# Minibinder variants on a molybdopterin synthase sulfur carrier

The surface covered by this binder was a patch of largely hydrophobic strand residues, bordered by loops and charged helical positions, on the molybdopterin synthase sulfur carrier subunit from Synergistota.

Target sequence: MIRVSFYGMVREIVGEKETQVEAEGSVADLLEALSGRYGMRFGEKVLKTPERDLDLILILNGRHIEHIGGLSAAVKEGDHLAVFPLVGGG

Starting binder, 63 residues: SPEAEARIRSPEEAAEFARELLRERGLERLIPEVAIYAAAAFRKTRGSARKVVRAVEQVVRRR

The two are predicted to dock like this:
């Protein structure tokens, strides 16, 4: 199980502060599992396209994923992902 | 606060703002992740201290 914590408005979109999911492989696989759990509201409201000024900020085991391989970063049993909301454009 | 916004001129200063706010609110357990969030938000908003302050405050309010 991987722990996933939601912050800010992401909590309101998914309806809870945190969850646990079974996922292995990459952060991309983990996000896909979350999309399956929460449906299109997660995919459309949380995982919007890179055309926004700011994407989600994802922190895996205390590290921003852009420093450890982005969406390809490996995930394993016992990991923790923190999901922070998009920040408005400038 | 304009004073906080004036002090945030780098990702590192954004992270320090988040740490200070979290200490003031008794939320020390959130410091590692929210400090990282603040620094990343500063980069993503091209150095907008105002957006960083707003983003961090919203996370603290909705914890």
């Amino acid at each position: 199980m991987i722990r996933v914590s939601f912050y800010g408005m992401v909590r309101e979109i998914v309806g809870e502060k945190e969850t646990q999911v079974e996922a292995e492989g990459s952060v991309a696989d983990l996000l896909e599992a979350l999309s399956g759990r929460y449906g299109m509201r997660f995919g459309e409201k949380v995982l919007k396209t890179p055309e926004r000024d700011l994407d989600l900020i994802l922190i895996l085991n205390g590290r921003h994923i852009e420093h450890i391989g982005g969406l390809s970063a490996a995930v394993k049993e016992g990991d923790h992902l923190a999901v922070f909301p998009l920040v408005g454009g400038g | 606060s304009p004073e906080a916004e004036a002090r945030i001129r780098s990702p590192e200063e954004a992270a320090e703002f988040a740490r200070e706010l979290l200490r003031e609110r008794g939320l020390e357990r959130l410091i590692p992740e929210v400090a990282i969030y603040a620094a990343a938000a500063f980069r993503k908003t091209r150095g907008s201290a105002r957006k960083v302050v707003r983003a961090v405050e919203q996370v603290v309010r909705r914890r």

The binder's third helix lay across target I57, I59 and F84, while its fourth reached target Y7, G8 and R11. Below, residues belong to the binder unless labelled as the target's. Structures and effects on binding were all computed with a model, not measured. Each mutant was made from and compared with the baseline, the best design up to that point.

## Mutant 1

Y37→R with R62→T scored far below the starting baseline. Y37 had rested against target I57, F84 and V87, and R62 had formed a salt bridge with target E12. The mutant could not be placed reliably, perhaps because it brought charge into a hydrophobic patch while giving up an ion pair.

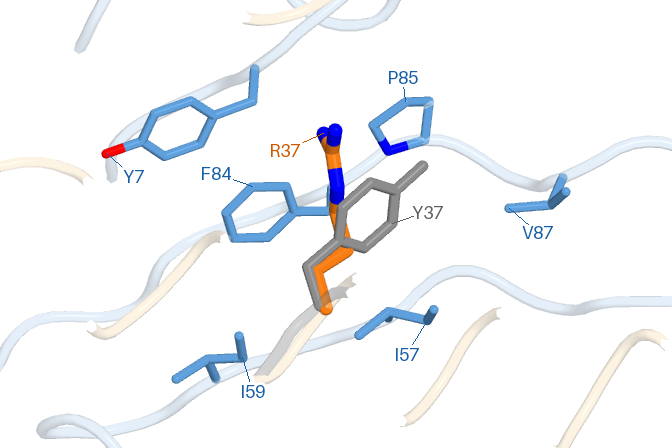
Y37→R, laid onto the baseline pose near target I57, F84 and V87, with the old side chain gray, the new one orange and target residues blue. Only one of the repeated predictions is pictured each time, with dashes for its possible hydrogen bonds; a bond that most other predictions lack is treated as absent in the text.

## Mutant 2

Combining I36→W and K51→L put the score far below the baseline. I36 had fitted against target I59 and G62, and K51 had hydrogen-bonded to the backbone of target G89. No dependable complex emerged, and one possibility is that tryptophan was too bulky beside the target loop.

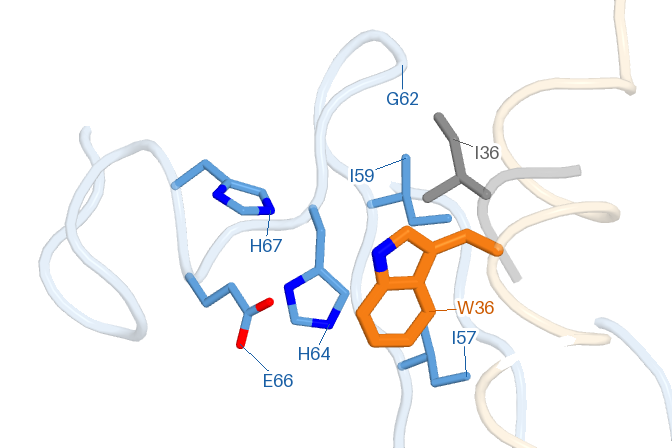
I36→W beside target I59, G62 and H64.

## Mutant 3

I36→F and Y37→M also scored far below the baseline, with the binding mode uncertain. Both new side chains were hydrophobic, so shape may have mattered where the originals had met target I57, I59 and F84.

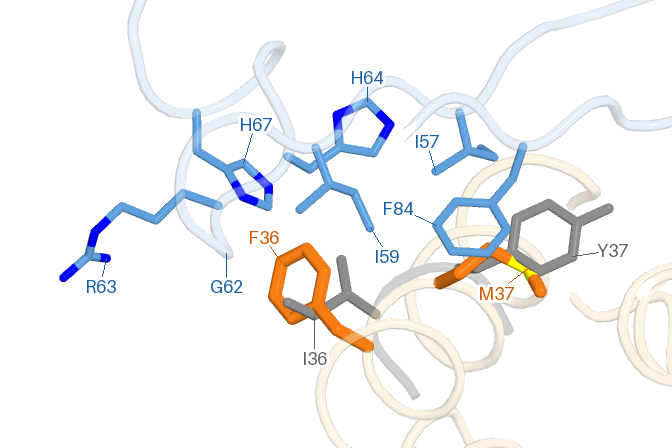
Y37→M and I36→F with target I57, I59, G62 and F84.

## Mutant 4

With I36→N, Y37→K and A40→H, the score fell far below the baseline. The original residues had together covered target I57 and I59. Polar replacements would plausibly suit these isoleucines poorly, though there was no trustworthy pose to confirm it.

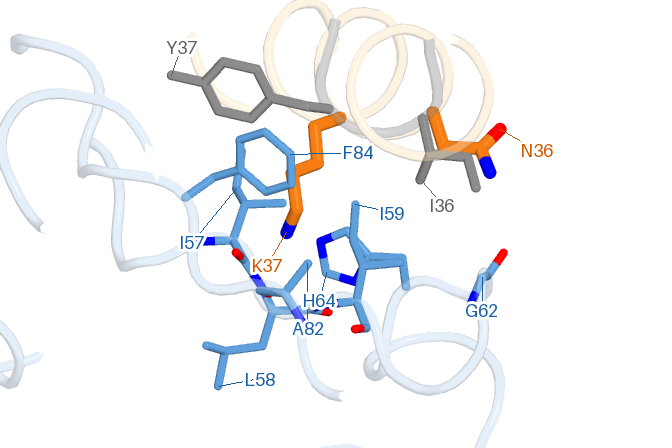
Y37→K and I36→N, overlaid on the baseline pose near target I57, I59 and F84.

## Mutant 5

E33→D, Y37→F and R62→L together scored above the baseline. The shorter D33 kept a hydrogen bond to target Y7, lost the one to target H80, and lay against target Y7, A82 and F84. F37 still covered target I57 and F84 but no longer reached target V87. L62 gave up arginine's polar contacts and sat against target G8 and M9, while A40 gained contact with target H64.

Keeping an aromatic ring on the hydrophobic patch may have helped, but no single replacement could be credited. All three entered the new baseline.

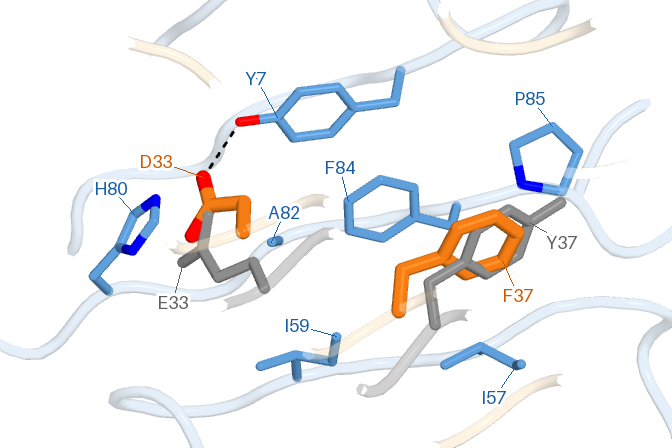
E33→D and Y37→F among target Y7, I57, H80, A82 and F84.

## Mutant 6

The set D33→E, I36→T and F37→Y scored below the new baseline. The binder shifted, and E33 hydrogen-bonded to target H80 in place of target Y7. The hydroxyls of T36 and Y37 bonded to the target backbone at G62 and P85, respectively. Extra hydrogen bonds were thus no guarantee of better predicted binding.

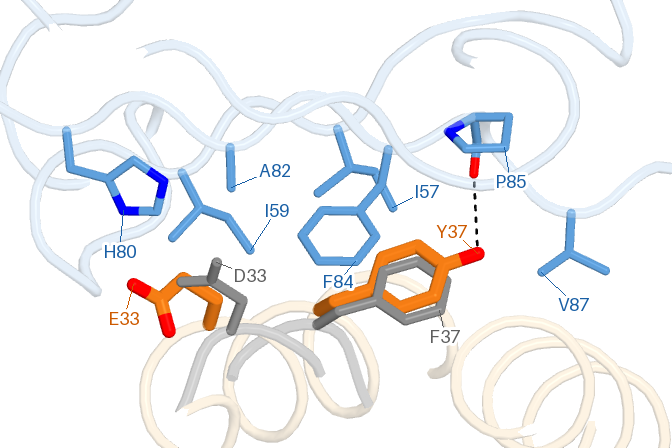
D33→E and F37→Y near target I57, H80, F84 and P85.

## Mutant 7

A mutant carrying D33→V, F37→W and K44→V came in far below the baseline and lacked a reliable pose. Valine could reproduce neither D33's hydrogen bond to target Y7 nor K44's salt bridge with target E66. Tryptophan may also have crowded target I57 and F84.

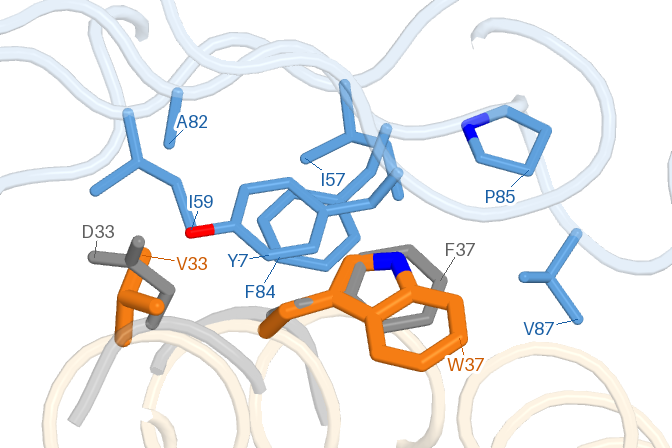
D33→V and F37→W beside target Y7, I57 and F84.

## Mutant 8

I36→T with F37→Y scored about level with the baseline and was not kept. The hydrogen bonds to the target backbone at G62 and P85 appeared again and packing around target V87 grew, but D33 lost touch with target Y7, and L62 with target G8. Gains and losses may have cancelled.

Mutant 6 differed from this one only in having glutamate at 33, so aspartate was favored in this background, perhaps because the longer side chain displaced the binder.

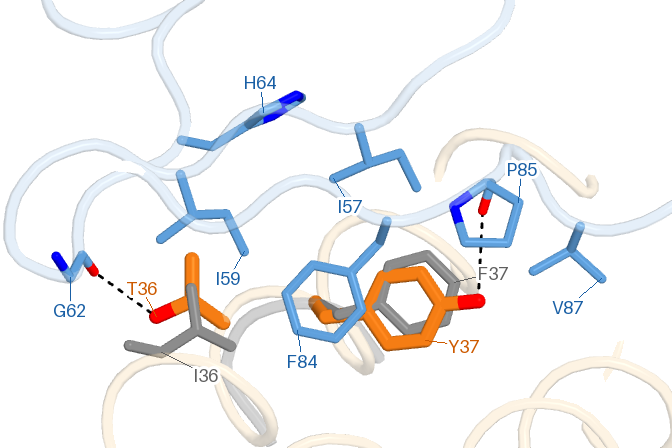
F37→Y and I36→T with target I59, G62, F84 and P85.

## Mutant 9

Pairing D33→S with Q58→P sent the score far below the baseline. D33 had met target Y7, A82 and F84, whereas Q58 had only grazed target V87. With no convincing complex to inspect, the suspects were serine's shorter reach and proline's tendency to break a helix, here the fourth.

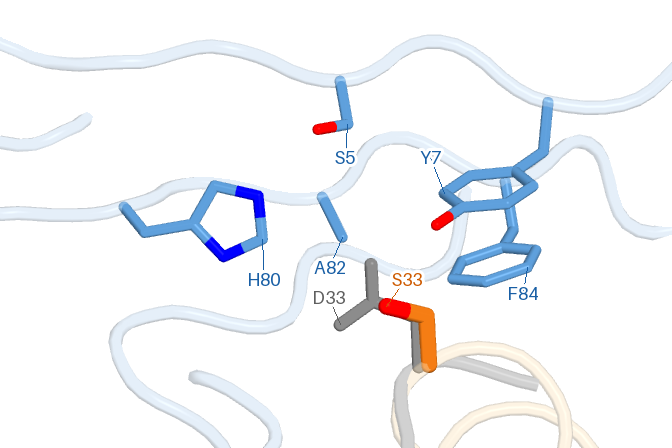
D33→S, superimposed on the baseline pose near target Y7, A82 and F84.

## Mutant 10

D33→Q and F37→R scored far below the baseline, leaving the binder's placement unresolved. As in mutants 1 and 4, a positive side chain replaced the ring that had covered target I57 and F84. Burying that charge was probably costly, although it was never tested alone.

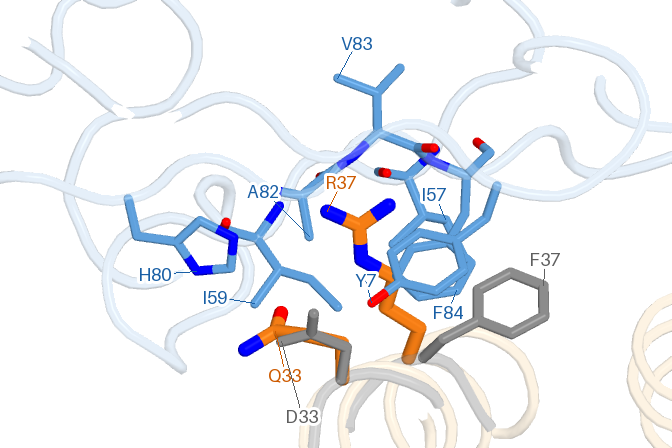
F37→R and D33→Q, laid onto the baseline pose near target Y7, I57 and F84.

## Mutant 11

I36→T with L62→D scored far above the baseline. Threonine, branched like isoleucine but smaller and polar, kept the contacts with target I59 and G62, added target R63 and H64, and hydrogen-bonded to the backbone of target G62. D62 exchanged leucine's packing for a backbone hydrogen bond to target R11, whose positive charge may also have suited an aspartate nearby. D33 lost contact with target Y7.

T36 had brought no net gain alongside Y37 in mutant 8, so the improvement could reflect D62, the pairing of T36 with F37, or both. The two replacements were carried forward.

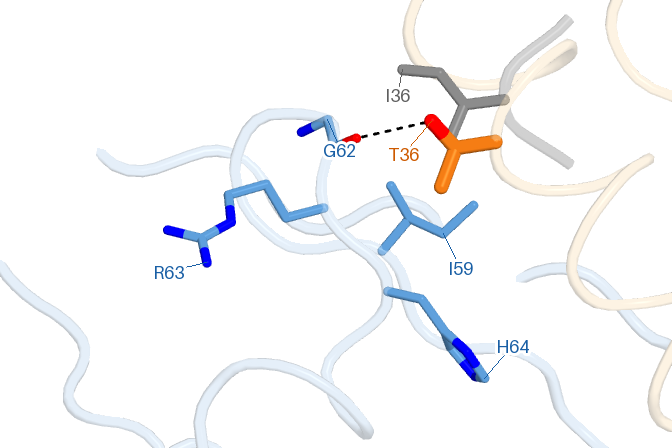
I36→T against target I59, G62, R63 and H64.

## Mutant 12

Adding A41→V and R63→Q lifted the score above the baseline, and both were kept. V41 touched target L86 as alanine had, possibly filling the space more fully. Position 63 remained peripheral, brushing target Y7 and R11 instead of target R11 and K17. These contacts did not clearly explain the gain.

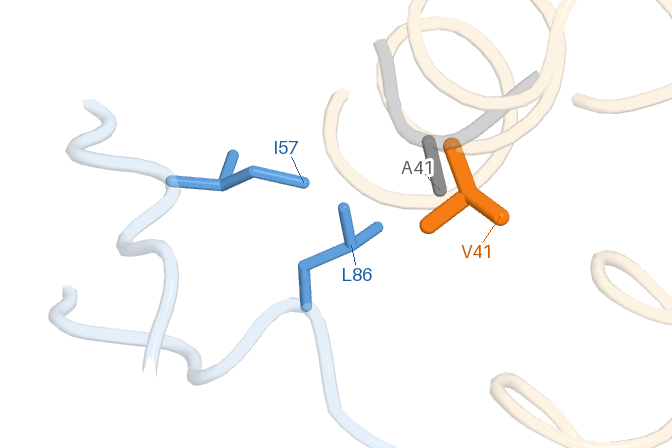
A41→V beside target I57 and L86.

## Mutant 13

F37→S with A40→V scored below the baseline. Serine still touched target F84 but no longer target I57, while V40 kept alanine's partners, target I57 and H64. Packing was also lost between T36 and target G62, and between K44 and target I57. Removing the ring may have loosened the fit along the helix.

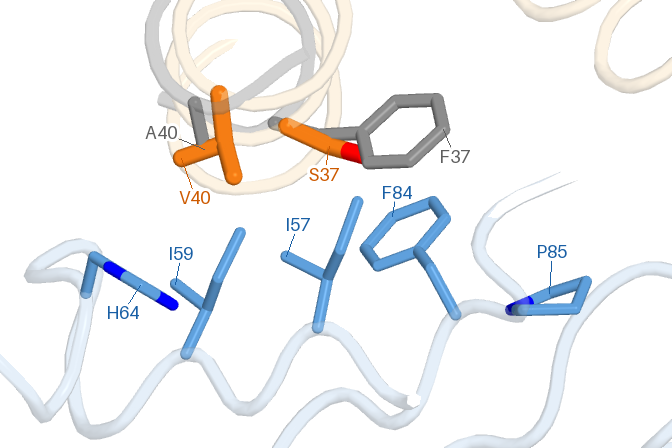
F37→S and A40→V with target I57, H64 and F84.

## Mutant 14

Together, L30→F, T36→K and A40→R dropped the score far below the baseline. L30 had only skimmed target Y7, but T36 and A40 had nestled against target I59 and I57, respectively, and both against target H64. Long, charged side chains may not have fitted there, and no reliable arrangement was found.

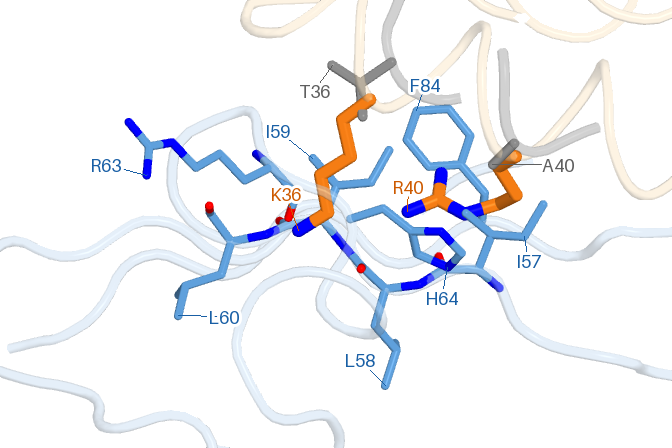
T36→K and A40→R, overlaid on the baseline pose near target I57, I59, R63 and H64.

## Mutant 15

For R43→H with Q63→E, the score lay far below the baseline and the pose was uncertain. R43 had made only glancing contact with target H67, as had Q63 with target Y7 and R11. Such light contacts did not account for so large a loss.

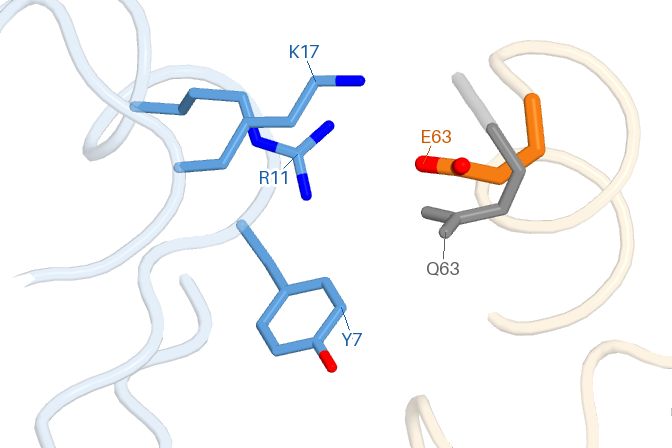
Q63→E, superimposed on the baseline pose near target Y7, R11 and K17.

## Mutant 16

D33→I and K44→R scored below the baseline. I33 lay against target H80 and F84 rather than target A82 and F84. R44 kept the positive charge and the contact with target L86, yet lost the salt bridge with target E66 and the packing against target I57, suggesting that lysine's geometry mattered. Elsewhere, V34 parted from target F84 and K51 met target G90.

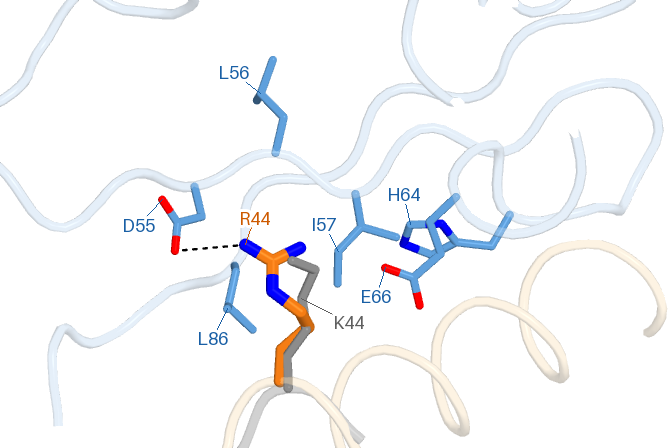
K44→R near target I57, E66 and L86.

## The best design and what the target wants

Mutant 12 was the best overall and scored far above the start. It carried E33→D, I36→T, Y37→F, A41→V, R62→D and R63→Q, and its interface was predicted with confidence.

Final sequence: SPEAEARIRSPEEAAEFARELLRERGLERLIPDVATFAAAVFRKTRGSARKVVRAVEQVVRDQ

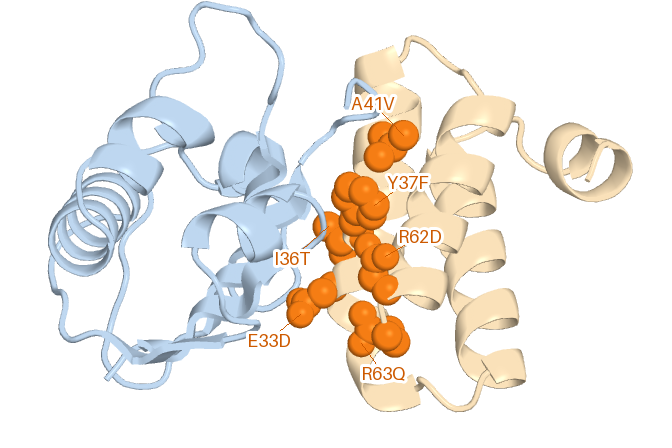
The final complex, with the target pale blue, the binder pale orange and side chains that differ from the start as orange spheres.

The predictions favored a hydrophobic core carried mainly by the third helix: F37 over target I57 and F84, V34 on target F84, a small A40 by target I57 and H64, and V41 on target L86. From the fourth helix, V59 covered target Y7 and F84. Around this core they favored polar residues of suitable reach: a short D33, T36 bonding to the backbone of target G62, K44 pairing with target E66, and D62 beside target R11.

Because replacements came in groups, the warnings are inferences. The predictions argued against positive charge at 37, where only phenylalanine and tyrosine appeared in designs that held their ground. They also disfavored bulky or positive side chains at 36 and 40, replacing the lysine at 44, and proline within the fourth helix.